A binder for this pentatricopeptide repeat-containing protein faced a mixed chemical problem: covering a long helical surface where methionines, valines and aromatic rings lay among polar and charged groups, which are costly to bury without partners. All structures and changes in binding described here were computed, not measured.

Target sequence: MAFSASAAALLALPFPSSSSDDSDEFKPLSAPTVPEPVPASPPPPQQRRQRQWLNLERDCNVEMKALARAGDVDEVVDLFAELRRRFAAGAGVAPNVLCYNTLLSALADAGRVQEVGGVFEEMREWGVAPNVSTLNILVKVHAFRASNFEAAYDVIRQMQGLGVEPDVGTYSTLITGLCRAGRLDEAWGLLESMVEEGCLPMVHTYTPIVQGYCREGRIHEAMELMDGMERVGCPPNVVTYNVLIRALCDHARFDEVEQVLVDSSTKGWKPTVVTYNTYMHGLCKEGMVNEALKQLDVMRAEGLDPTAFTLSIILNCLCHNSMISEAISYLERSTALNLCAGVVAYNTVMSRLCDMGRWPGVLKLMTDMIKKG

Starting minibinder, 75 residues: MDEEIERRLSGSIAGRREFLEELHGEYEELFKKEVKELLEENDDDDDEDLKEILAESAENLESMFTRIMKHYLNN

The first design replaced leucine 50 and serine 57 with methionines, which was predicted to hurt binding. In the binder's third helix, Met50 touched target Phe309 as leucine had. Met57 still met target Val344 but lost serine's hydrogen bonds to target Asn347, and the binder's Phe31, Ile53 and Asn60 also gave up contacts. Lost polar pairing may have been the cost, though neither replacement was tested alone. Both were dropped.

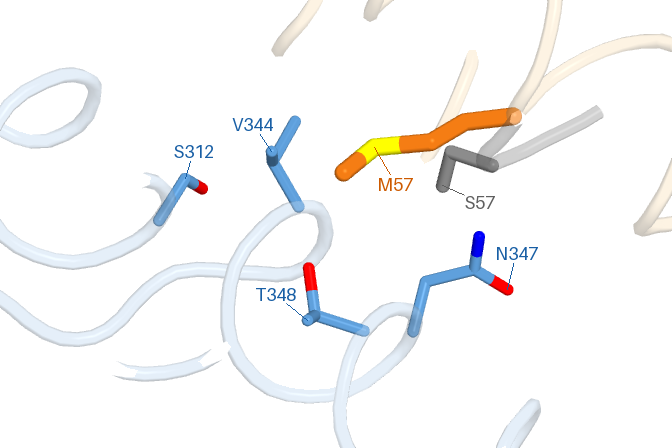
Serine 57 to methionine, with the old side chain gray, the new one orange, and target residues including Val344 and Asn347 blue. In every panel, a dashed line is a polar contact in that particular model; the description keeps to bonds found in a majority of the models.

With tyrosine 27 to phenylalanine and isoleucine 53 to phenylalanine, predicted binding improved relative to the running best. Phe27, in the second helix, lost the hydroxyl's bond to target Asn347 but stayed among target Val343, Met350, Met366, Met369 and Ile370, adding Tyr346. In the third helix, Phe53 reached beyond target Phe309 to Ser312 and Val344. Nonpolar rings seemed to suit these largely greasy patches, though the credit could not be divided. This design became the running best.

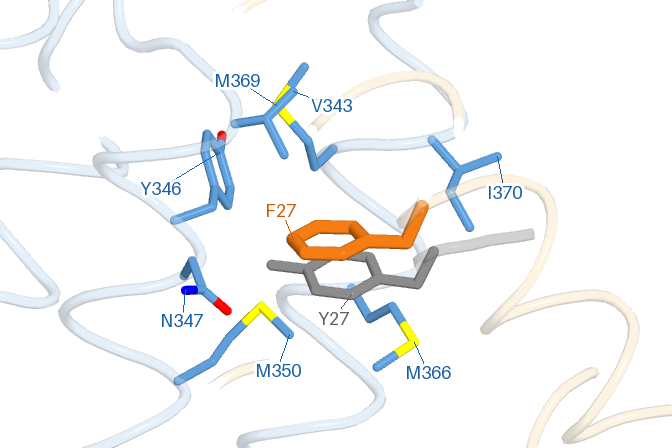
Tyrosine 27 to phenylalanine, among target Tyr346, Asn347, Met350 and Met366.

The design with aspartate 46 to asparagine and isoleucine 68 to valine was expected to keep the affinity of the running best. Loop residue 46 lost only a glancing contact with target Arg246. In the third helix, the smaller Val68 retained target Trp359 but no longer reached Val362 or Leu363, contacts that appeared dispensable. Neither replacement was kept.

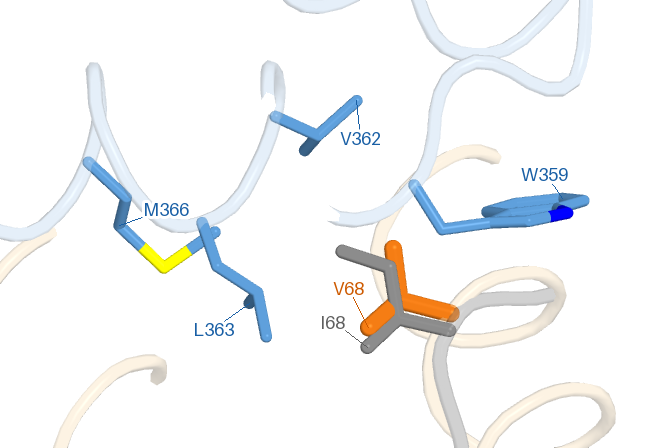
Isoleucine 68 to valine, near target Trp359, Val362 and Leu363.

The design with glutamate 34 to proline and glutamate 48 to methionine was predicted to bind worse. Glu34, in the second helix, had hydrogen-bonded to the backbone of target Val343 and Val344, whereas proline touched only target Cys340. Position 48 had no lasting contact in either form. Proline was therefore the likelier cause, since it lacks a carboxylate and can distort a helix. The pair was discarded.

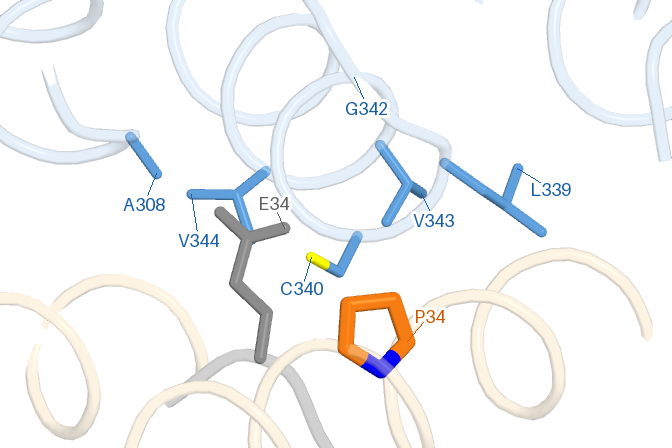
Glutamate 34 to proline, near target Cys340, Val343 and Val344.

After leucine 50 to tryptophan and arginine 67 to tyrosine, the modelled interface was plausibly as stable as before. Trp50 spread from target Phe309 onto Ala308. Further along the third helix, Tyr67 stayed against target Cys354 and Trp359 but forfeited the salt bridge to Asp355. The effects may have cancelled or both been small, and the running best stood.

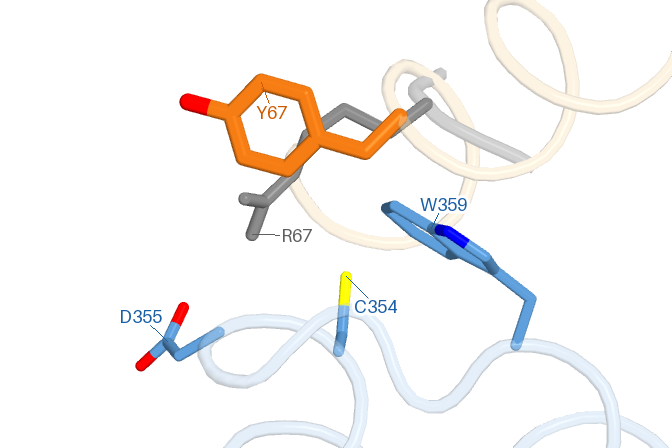
Arginine 67 to tyrosine, beside target Cys354, Asp355 and Trp359.

Aspartate 49 to leucine and serine 57 to glutamate gave, by prediction, a better binder than the running best. Leu49, in the third helix, lay against target His281 as well as Phe309, while aspartate's salt bridge to target Arg246 passed to the binder's Glu52. Glu57 kept serine's backbone hydrogen bond to target Asn347 and added side-chain bonds to that residue and to target Thr348, including its backbone. The contrast with methionine suggested that length at 57 was useful with a polar tip, although Leu49 could also have supplied the gain. Both were carried forward.

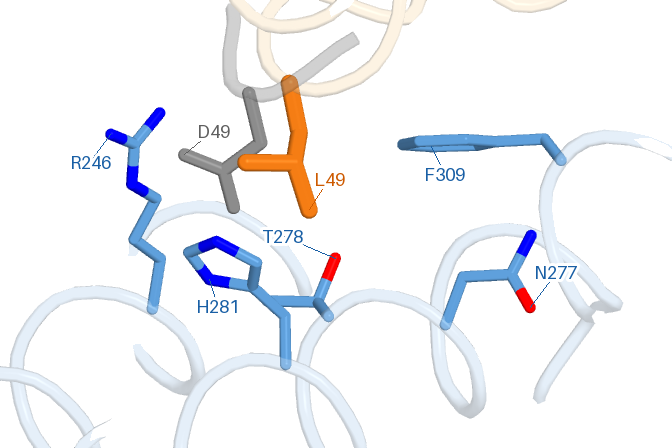
Aspartate 49 to leucine, near target Arg246, His281 and Phe309.

Next came leucine 30 to isoleucine and leucine 54 to asparagine, which did not change predicted binding. Ile30, in the second helix, held target Val343 and Ile370 but lost Gly373. Asn54, in the third, only grazed target Val344, which the binder's Glu57 now touched, perhaps compensating. Neither was retained.

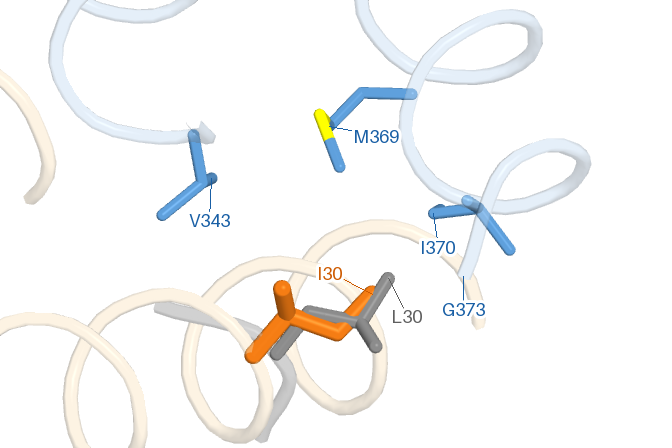
Leucine 30 to isoleucine, near target Val343, Ile370 and Gly373.

With histidine 24 to phenylalanine and isoleucine 68 to valine, computed binding persisted unchanged relative to the running best. Phe24 reached target Met366 from the second helix, where histidine had made no consistent contact. Val68 again withdrew from target Val362, so one nonpolar contact may have offset another. The design was set aside.

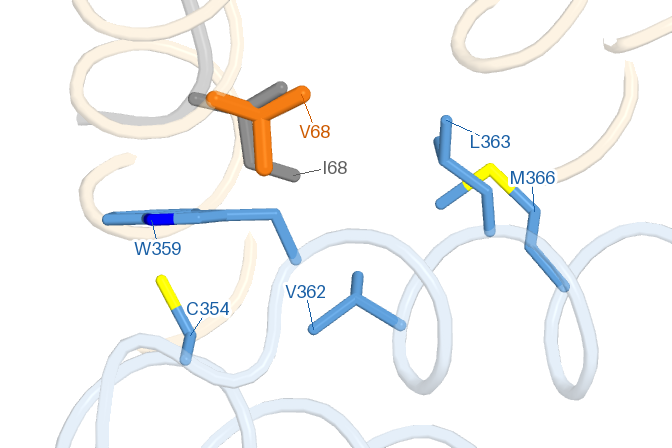
Isoleucine 68 to valine, with target Trp359, Val362 and Met366.

The design with glutamate 34 to aspartate and leucine 38 to isoleucine was expected to match the running best in affinity. Asp34 preserved the bonds to the backbone of target Val343 and Val344, and nearby Ile38 settled against target Ala308 and Val344, which leucine had only brushed. Beside the proline result, this suggested that the carboxylate at 34 mattered more than its reach. Neither was adopted.

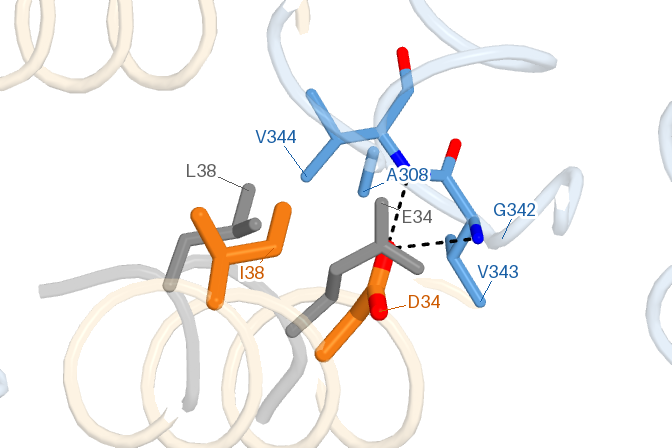
Glutamate 34 to aspartate and leucine 38 to isoleucine, near target Ala308, Val343 and Val344.

The design with glutamate 26 to lysine and aspartate 45 to proline was predicted to bind about as well. Residue 26 leaned on target Ile370 with either charge, presumably through its methylene groups. Pro45, at the end of the second helix, let go of target Val274 without evident cost. The running best remained.

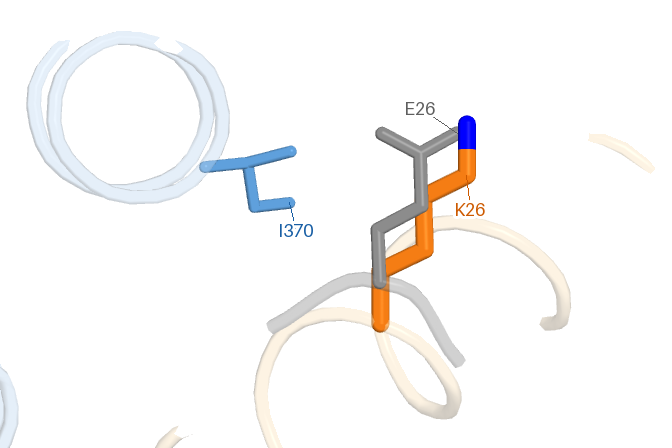
Glutamate 26 to lysine, beside target Ile370.

After histidine 24 to phenylalanine and glutamate 26 to asparagine, the computed interface seemed about as stable as before. Phe24 again found target Met366, and Asn26 kept target Ile370. The added ring brought no clear benefit even with the binder's Ile68 intact, and the pair was left behind.

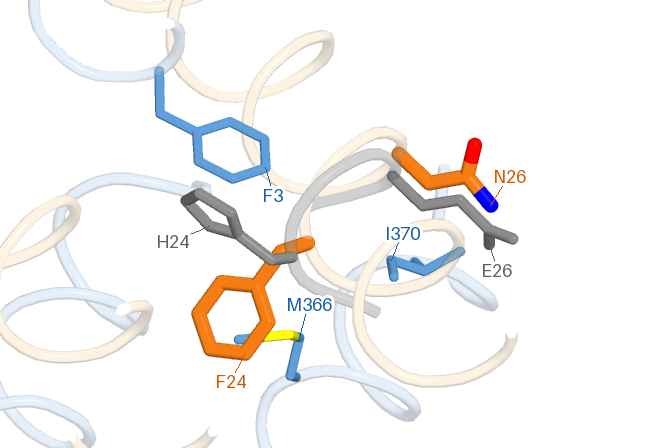
Histidine 24 to phenylalanine and glutamate 26 to asparagine, with target Phe3, Met366 and Ile370.

Phenylalanine 27 to valine and methionine 64 to lysine gave, by prediction, a poorer binder than the running best. Val27 no longer reached target Val343, Tyr346, Asn347 or Met350. Lys64, in the third helix, left target Val362 and hydrogen-bonded to Asn347 and Ser351, bringing a charge beside target Met350 and Cys354. An underfilled pocket, a partly buried charge or both could have outweighed those bonds. Both replacements were rejected.

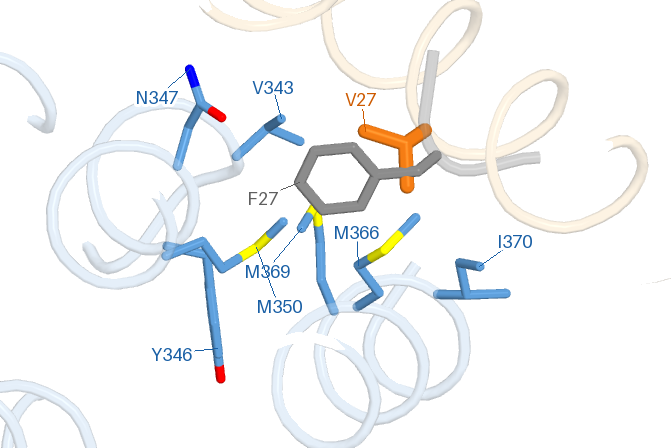
Phenylalanine 27 to valine, among target Val343, Tyr346, Met350 and Met366.

Leucine 23 to arginine and arginine 67 to tryptophan left predicted binding much the same. Arg23, in the second helix, kept target Met366 and Ile370, probably through its aliphatic stem, but lost Thr367. Trp67 held only target Trp359, so the bridge to target Asp355 again looked optional. Neither was carried forward.

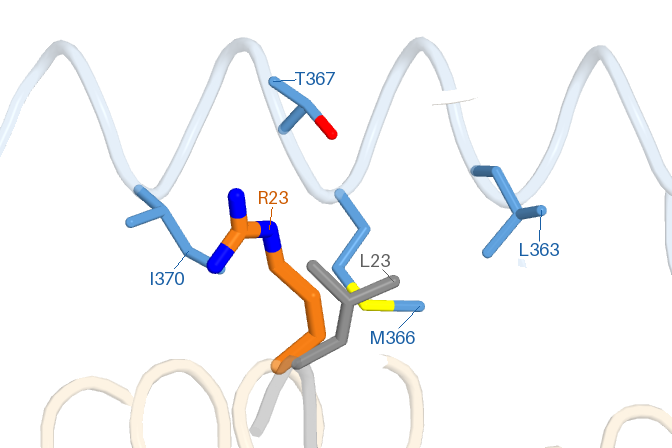
Leucine 23 to arginine, near target Met366, Thr367 and Ile370.

With phenylalanine 31 to leucine and leucine 54 to lysine, predicted binding deteriorated sharply relative to the running best. Leu31, in the second helix, kept target Val343 and Val344 but lost Asn347. Lys54 left target Val344, and the binder's Glu57 lost its hydrogen bonds to target Thr348. Since asparagine had been tolerated at 54, losing leucine there seemed an insufficient explanation. The missing ring or the new charge may have unsettled the neighbouring polar network. The design was discarded.

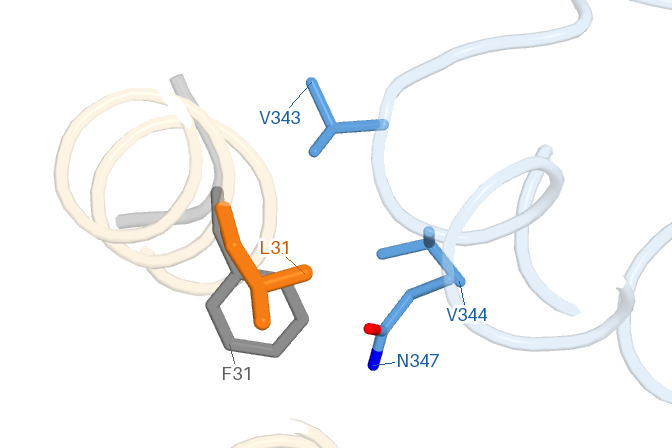
Phenylalanine 31 to leucine, beside target Val343, Val344 and Asn347.

The best design overall combined tyrosine 27 to phenylalanine, aspartate 49 to leucine, isoleucine 53 to phenylalanine and serine 57 to glutamate. It was predicted to bind better than the start, with a confidently modelled interface.

Final sequence: MDEEIERRLSGSIAGRREFLEELHGEFEELFKKEVKELLEENDDDDDELLKEFLAEEAENLESMFTRIMKHYLNN

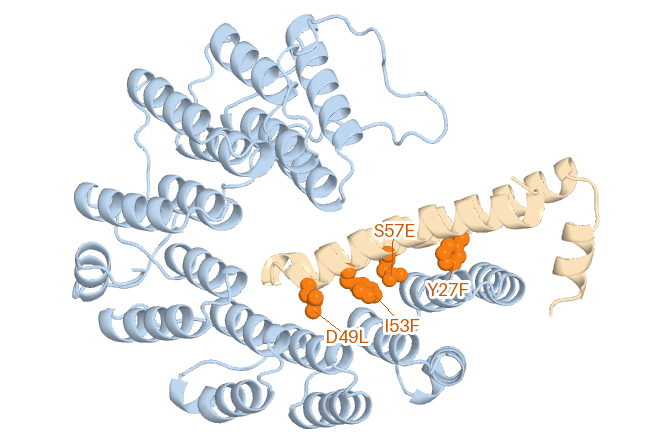
The final complex, with the target pale blue, the binder pale orange and side chains differing from the start as orange spheres.

The predictions, all drawn from paired replacements, favored phenylalanine at binder position 27 in the target's methionine-rich pocket, Phe31 and Phe53 around target Val344, Leu49 against target His281 and Phe309, and nonpolar Met64 beside target Met350. Among these they favored carboxylates with hydrogen-bond partners: glutamate or aspartate at 34 for the backbone of target Val343 and Val344, and glutamate at 57 for target Asn347 and Thr348. Binder positions 23, 24, 26, 67 and 68 were forgiving. The changes to avoid appeared to be smaller aliphatic residues at 27 or 31, lysine at 54 or 64, proline at 34 and methionine at 57.